The target is a DUF7352 domain-containing protein, possibly just one domain of it. Its binding site spans several strands and adjoining loops, and mixes hydrophobic side chains with lysines and glutamates.

Target sequence: MARILKHKIPAASEFTLPLHEGSKLLKLDVVNEKAYIWALEDESKPQRGVKFRMVMTGEEINLEPYMMYIGTFILFNGSFVGHLFVDTSVPMPIYEGI

The binder is an antibody Fv. Residues marked HC or LC belong to its heavy or light chain, numbered sequentially along each, and unmarked residues belong to the target.

Starting design: VH: EVQLVESGGGLVKPGGSLKLSCAASGFTFSKYIMSWVRQSPEKRLEWVATIMNLGIKTYYPDSVKGRFTISRDNAKNTLYLQMSSLRSDDTAIYYCTRGTWFEFVALYWGQGTILTVSS VL: DIVVTQSPKFMSTSAGDRVSITCKARQDIEDDLNWYQQKPGQSPKLLIYRASIRFTGVPDRFTGSGSGTDFTLTISSVQSEDVADYFCQQYNSTSLTFGAGTKLELK

Co-folded model of the target and the binder:
Amino acid sequence: MARILKHKIPAASEFTLPLHEGSKLLKLDVVNEKAYIWALEDESKPQRGVKFRMVMTGEEINLEPYMMYIGTFILFNGSFVGHLFVDTSVPMPIYEGI
Amino acid sequence: EVQLVESGGGLVKPGGSLKLSCAASGFTFSKYIMSWVRQSPEKRLEWVATIMNLGIKTYYPDSVKGRFTISRDNAKNTLYLQMSSLRSDDTAIYYCTRGTWFEFVALYWGQGTILTVSS
Amino acid sequence: DIVVTQSPKFMSTSAGDRVSITCKARQDIEDDLNWYQQKPGQSPKLLIYRASIRFTGVPDRFTGSGSGTDFTLTISSVQSEDVADYFCQQYNSTSLTFGAGTKLELK
């Protein structure tokens, strides 16, 4: 039994979300100036910590090959632009393109 | 270590003007939302201004809109509050506060600088 | 503006007691609520971020709970150094609002 769940993106350069094992990241989007990521999750599976990194436009970054781009979100009519990556180096849910 | 040091407070007559400064250190200043929050003699906390990381967007409550201007100099790691048309009810301790990259919070507070508006 | 109402205004308690302070938002603010402590003669300091996350260096006896409109700060065993004013603050919008404060004293 699977459901699509919404997770708020905290304002951090690195953060962890508790996602059920085998979950799929679907969409990064903004609702009412808040950023969220939706995931398809089987709540019968145990939760795992899934690591993310966030960078701003123009920030220098050394991305490891295991960091997969999820998407970009824009807040306050362009005053903040965040680029979100997920760490795939541990046995984490397979990410199938946003 | 995050440090915020306010300065520029003092005694001003009603209708006067004053500019506050806040020197920031211990973090990459240009990445963070900054705000001014004041505390009245009755200890009530009131938000008075917020400025986004690049300095383009600013936000004010109606109580100070048109009279106060928040600004920042990211090259100097300094936040400012220009106040004009001061009234006795602007008397307060003014705190410099640091939020997050995009959240309007006061995670870190300076020691405050005192503004007294009195004839 | 999103009004937040804090109660009680004043609390006198004994060391070791469990105390709770409430903050009610006029509308749903998800978990966008912070708690601050202000000791006499000091600036406010963050205790709880996002309704329930203790900030760095905050003792375990401080616990934040709630979501939506009803929020609680609990001190599980009050210590003498906890004598302070406590404030809640919402950040669900670009207009920040604070509760009126709760003064905690020991008997």

All binding verdicts come from a predicted interface score, and the structures too are computed rather than measured.

At the start, CDR-H3 places HC W101 and HC F102 against a largely hydrophobic patch around M54 and F80, while HC M52, HC F104 and LC T94 touch F76. In CDR-L1, LC E30, LC D31 and LC D32 pair with K8, the last also with K34. HC K31 forms a salt bridge with E59. This design is the first running best.

## Mutant 1: HC N53D + HC Y59R + LC E30D

The combination HC N53D + HC Y59R + LC E30D is inferior to the running best by the score. In CDR-H2, HC N53 only grazes M56 and S79, and HC Y59 only grazes F76. LC E30 makes a salt bridge with K8 and a hydrogen bond to Y36, which the shorter aspartate might struggle to reach. The mutant has no reliable predicted pose, however, and no single change can be blamed.

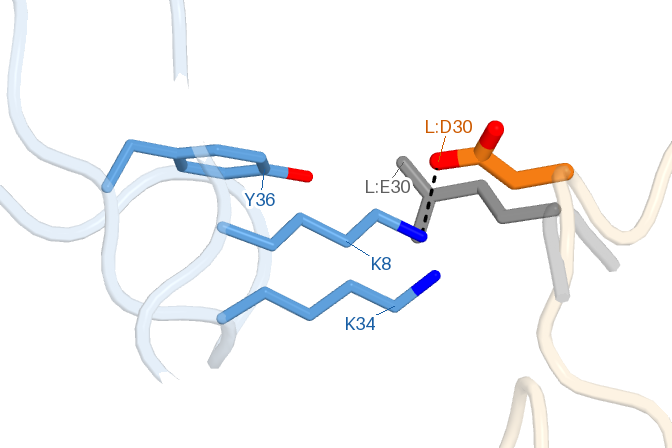
LC E30D beside target K8, K34 and Y36, with the old side chain gray, the new one orange and target residues blue. The close-ups each come from a single predicted structure, whose polar contacts are dashed; some don't hold up in repeat predictions, and the text doesn't count them.

## Mutant 2: LC T94I

By the score, LC T94I is inferior. The threonine in CDR-L3 rests against F76, and with isoleucine the complex cannot be placed confidently. A greasier side chain looks attractive beside phenylalanine, but its extra bulk or missing hydroxyl may suit this spot poorly.

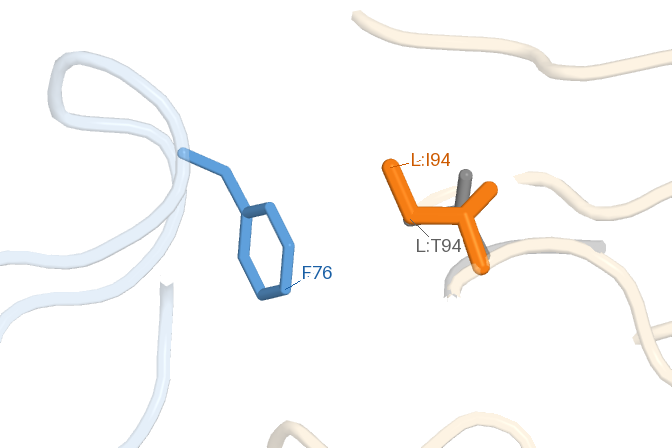
LC T94I next to target F76.

## Mutant 3: LC N92R

LC N92R scores level with the running best. This CDR-L3 asparagine makes a backbone hydrogen bond with K34. Arginine instead lies against K34 and hydrogen-bonds to Y36, while LC E30 gains a salt bridge with K6 and packing on Y36. The new positive charge sits near K8, so repulsion may cancel these gains. The change is not kept.

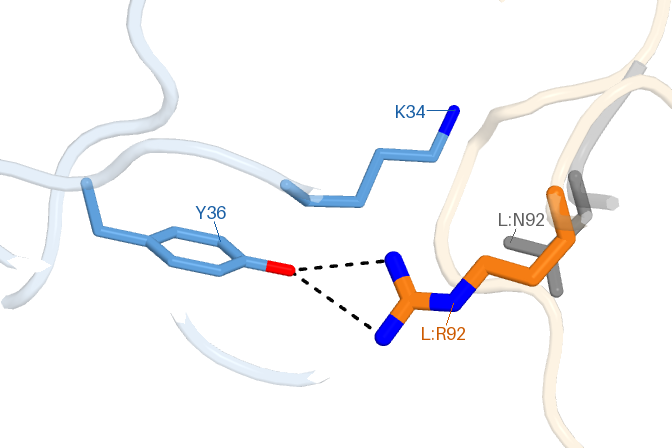
LC N92R with target K34 and Y36.

## Mutant 4: HC W101Y

With HC W101Y, the score is essentially unchanged. Tryptophan covers S13, M54, M56 and F80. Tyrosine gives up M56, retains the others and picks up A11 and A12. Either aromatic ring apparently serves on this surface, and the running best keeps tryptophan.

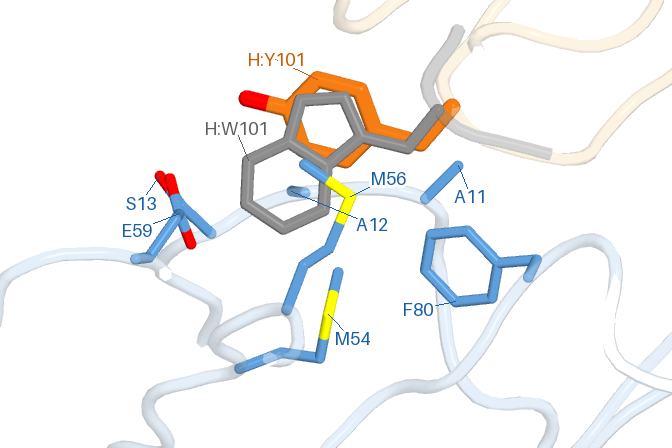
HC W101Y among target A11, A12, S13, M54, M56 and F80.

## Mutant 5: HC F102D

HC F102D proves inferior by the score. The phenylalanine nestles among A11, M54, F73, L75 and F80, and the aspartate mutant yields no dependable pose. Burying a carboxylate among nonpolar groups strips away its water without supplying a partner, a likely cost on top of losing the ring.

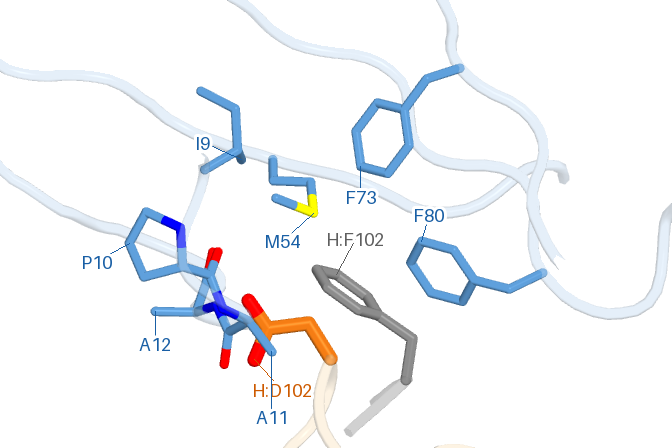
HC F102D overlaid on the earlier design's pose, with target A11, M54, F73 and F80.

## Mutant 6: LC N92E

The score does not separate LC N92E from the running best. The backbone hydrogen bond with K34 disappears, and glutamate only brushes that lysine. Opposite charges do not guarantee a salt bridge, and none forms here. Asparagine stays.

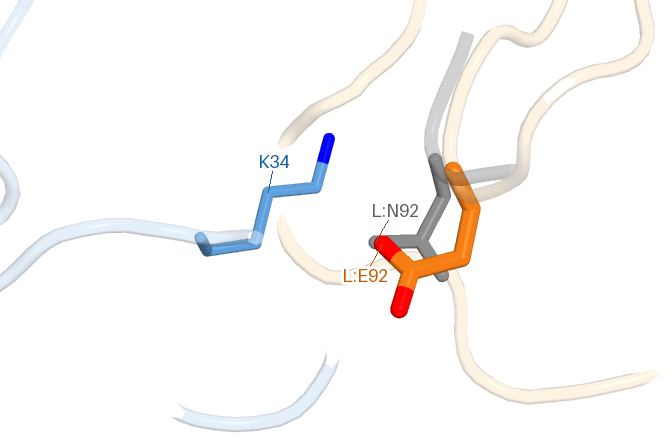
LC N92E near target K34.

## Mutant 7: HC F102W

Changing the same CDR-H3 phenylalanine again, HC F102W is inferior by the score. Its snug arrangement among A11, M54, F73, L75 and F80 gives way to an uncertain pose. Tryptophan preserves aromatic character, so the probable problem is a double ring too large for the pocket.

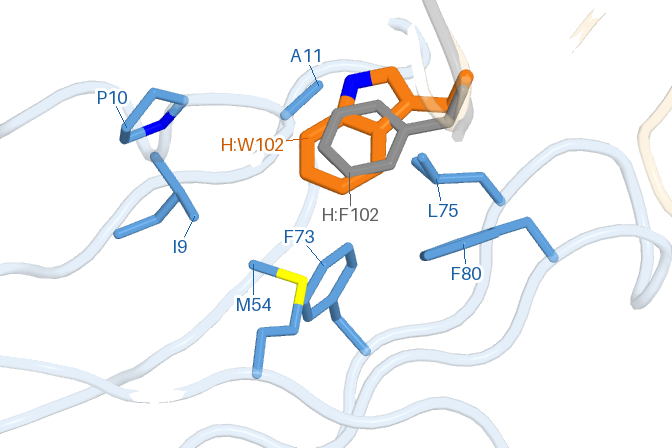
HC F102W with target A11, M54, F73, L75 and F80.

## Mutant 8: LC N92W

LC N92W is superior by the score and becomes the running best. Tryptophan retains the backbone hydrogen bond with K34 and also packs against that residue. Lysine has a long hydrocarbon stem on which a flat ring can rest. Unlike arginine, tryptophan adds this packing without bringing positive charge toward K8, which plausibly explains the difference.

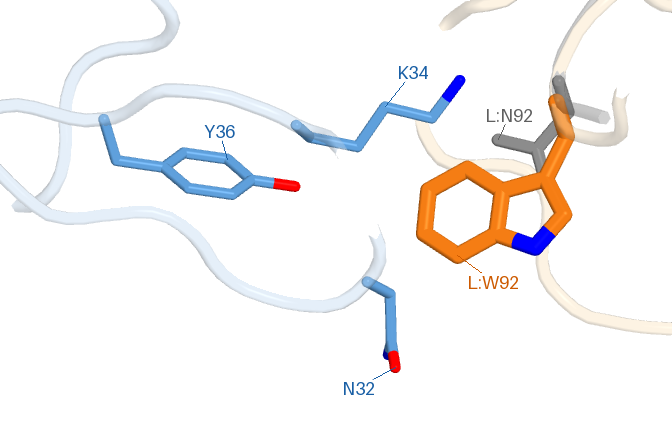
LC N92W with target N32, K34 and Y36.

## Mutant 9: HC W101M + LC R50D + LC W92Q

Together, HC W101M + LC R50D + LC W92Q give a design that is inferior by the score. Methionine keeps M54, M56 and F80 and trades S13 for A12, while HC K31 gains a hydrogen bond to S13. In CDR-L2, aspartate turns a like-charge encounter with K8 into a salt bridge, but LC E30 loses its own bridge to K8. Glutamine scarcely reaches K34. Giving up the useful LC W92 probably contributes, though the changes cannot be separated.

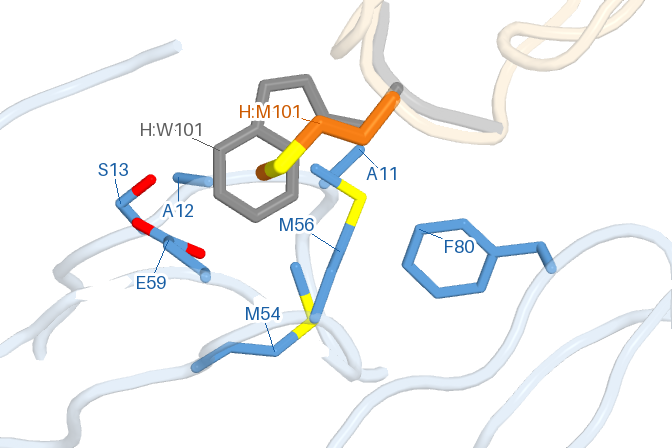
HC W101M among target A12, S13, M54, M56 and F80.

## Mutant 10: HC M52P

The score rates HC M52P superior, and it is carried forward. Methionine touches F76 and S79, whereas proline touches only F76. The gains appear nearby: HC I33 now packs on F76, HC N53 on F80 and HC L54 on S79. Proline restricts the backbone and may shape CDR-H2 so that its neighbours sit closer to the target.

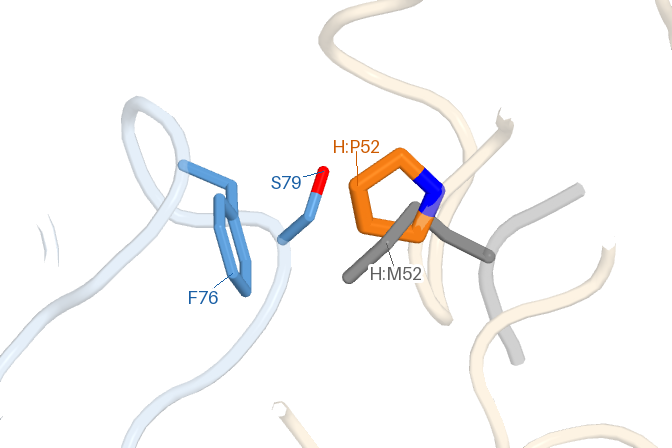
HC M52P beside target F76 and S79.

## Mutant 11: HC P52I + HC N53L + HC G55R

HC P52I + HC N53L + HC G55R comes out inferior by the score. Isoleucine keeps F76 and adds S79, arginine presses on S79 where glycine hardly touched, and LC E30 gains packing on Y36. Leucine, however, draws back from S79 and F80. HC I33 loses F76, and HC I56 loses both its packing on G78 and its backbone hydrogen bond with S79. Replacing a proline and a glycine together may well distort the loop.

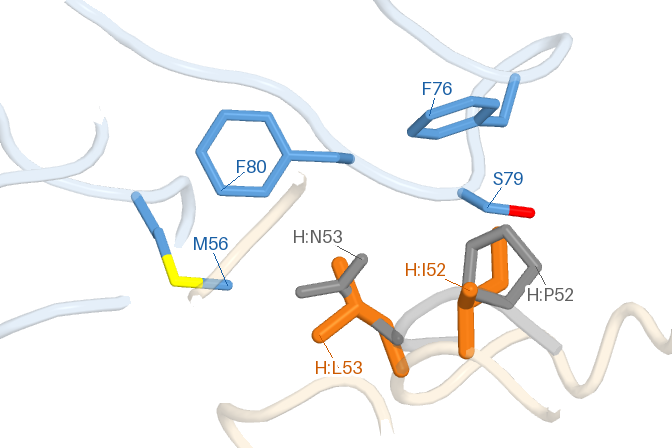
HC N53L and HC P52I with target M56, F76, S79 and F80.

## Mutant 12: HC L54I

For HC L54I, the score is inferior to that of the running best. Both isomers pack on S79, and HC P52 now reaches it too, but HC N53 loses F80. Isoleucine branches closer to the backbone, which may shift this part of CDR-H2 unfavorably.

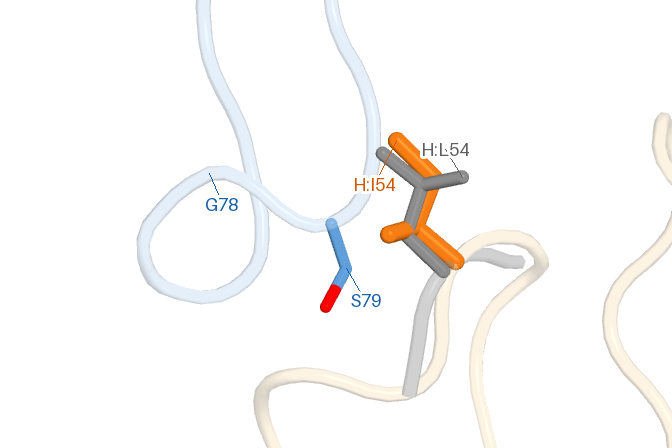
HC L54I beside target G78 and S79.

## Mutant 13: HC N53F + LC R50W

The pair HC N53F + LC R50W is inferior by the score. Phenylalanine adds M56 to the existing S79 and F80 contacts, and tryptophan replaces the positive charge near K8 with packing on K8 and P10. HC P52 gains S79 and HC W101 gains A11, while LC E30 loses its salt bridge with K8. That loss may matter, but the contacts do not clearly explain the result.

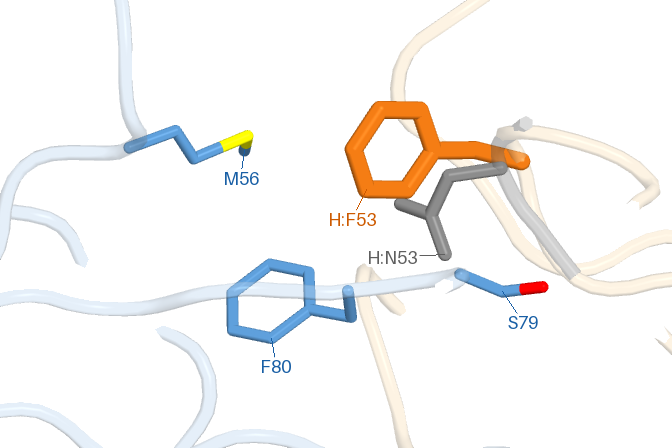
HC N53F with target M56, S79 and F80.

## Mutant 14: HC N53Q + HC I56L + HC L107E

By the score, HC N53Q + HC I56L + HC L107E is superior, and all three changes enter the running best. Glutamine keeps S79 and F80. Leucine shifts its packing from G78 and S79 to N77 and G78, preserving the backbone hydrogen bond with S79. HC L54 and HC G55 gain backbone hydrogen bonds with S79, and HC K57 gains a salt bridge with E33. HC 107, in CDR-H3, makes no lasting target contact as either residue. A better seated CDR-H2 is a reasonable explanation, but no change is isolated.

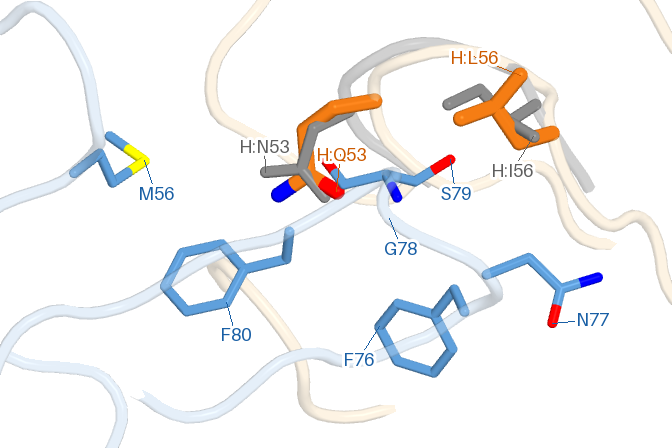
HC I56L and HC N53Q with target F76, N77, G78, S79 and F80.

## Mutant 15: HC I33L + LC S95P

HC I33L + LC S95P ranks as superior by the score, so both changes are kept. In CDR-H1, leucine packs on F76 as isoleucine does. LC 95, in CDR-L3, has no consistent target contact before or after. HC Y59 gains packing on E33 and LC E30 a hydrogen bond to Y36, while HC F102 loses I9 and LC T94 loses E33. These exchanges offer no clear explanation, though proline may steady its loop.

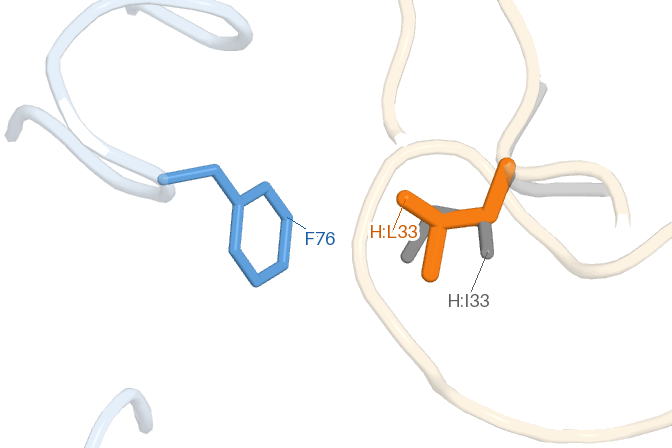
HC I33L next to target F76.

## Mutant 16: HC F102Y

HC F102Y leaves the score about where it was. Tyrosine keeps the packing on A11, M54, F73, L75, F76 and F80, and its hydroxyl can reach the backbone of I9 and P10, where it forms hydrogen bonds. Meanwhile, HC L56 loses its backbone bond with S79, perhaps offsetting the gain. Phenylalanine is retained.

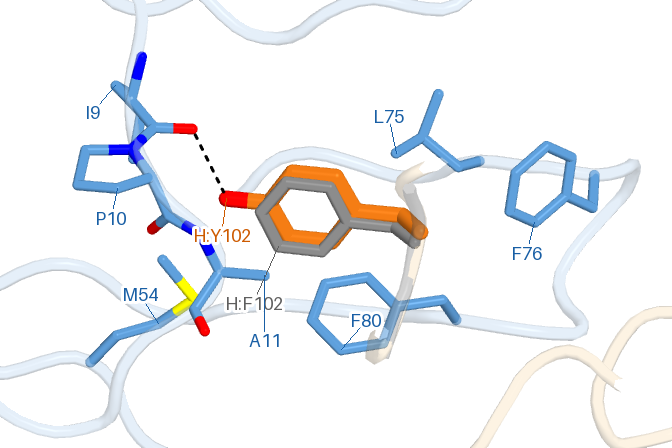
HC F102Y among target I9, P10, A11, M54, L75, F76 and F80.

## What the target wants

The best design overall is mutant 15, which carries HC I33L + HC M52P + HC N53Q + HC I56L + HC L107E + LC N92W + LC S95P. It is far superior to the start by the score, and its interface is predicted with confidence.

Final design: VH: EVQLVESGGGLVKPGGSLKLSCAASGFTFSKYLMSWVRQSPEKRLEWVATIPQLGLKTYYPDSVKGRFTISRDNAKNTLYLQMSSLRSDDTAIYYCTRGTWFEFVAEYWGQGTILTVSS VL: DIVVTQSPKFMSTSAGDRVSITCKARQDIEDDLNWYQQKPGQSPKLLIYRASIRFTGVPDRFTGSGSGTDFTLTISSVQSEDVADYFCQQYWSTPLTFGAGTKLELK

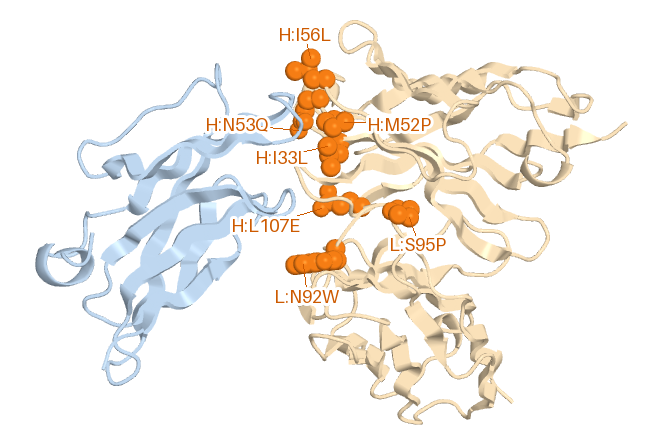
The whole final complex, with the target pale blue, the binder pale orange and side chains that differ from the start as orange spheres.

The predictions favor an aromatic pair in CDR-H3: tryptophan or tyrosine at HC 101 over M54 and F80, and phenylalanine or tyrosine at HC 102 in the pocket lined by M54, F73, L75 and F80. They favor surrounding F76 with nonpolar side chains, here HC L33, HC P52 and HC F104. CDR-H2 does best with proline at HC 52 and leucine at HC 54, making backbone hydrogen bonds with S79 while HC K57 and HC Y59 meet E33. HC Q53 and HC L56 belong to that arrangement but are supported only as part of a combination.

Around K6, K8 and K34, the best model keeps the acidic residues at LC 30 to 32 and lays LC W92 against K34. HC K31 still pairs with E59.

The predictions disfavor aspartate or tryptophan at HC 102, and isoleucine at HC 54 or LC 94. Neither charge tried at LC 92 helps, and the combinations that remove the positive charge at LC 50 both score worse. Across this site, a side chain that fits and leaves its neighbours well placed appears to count for more than added bulk.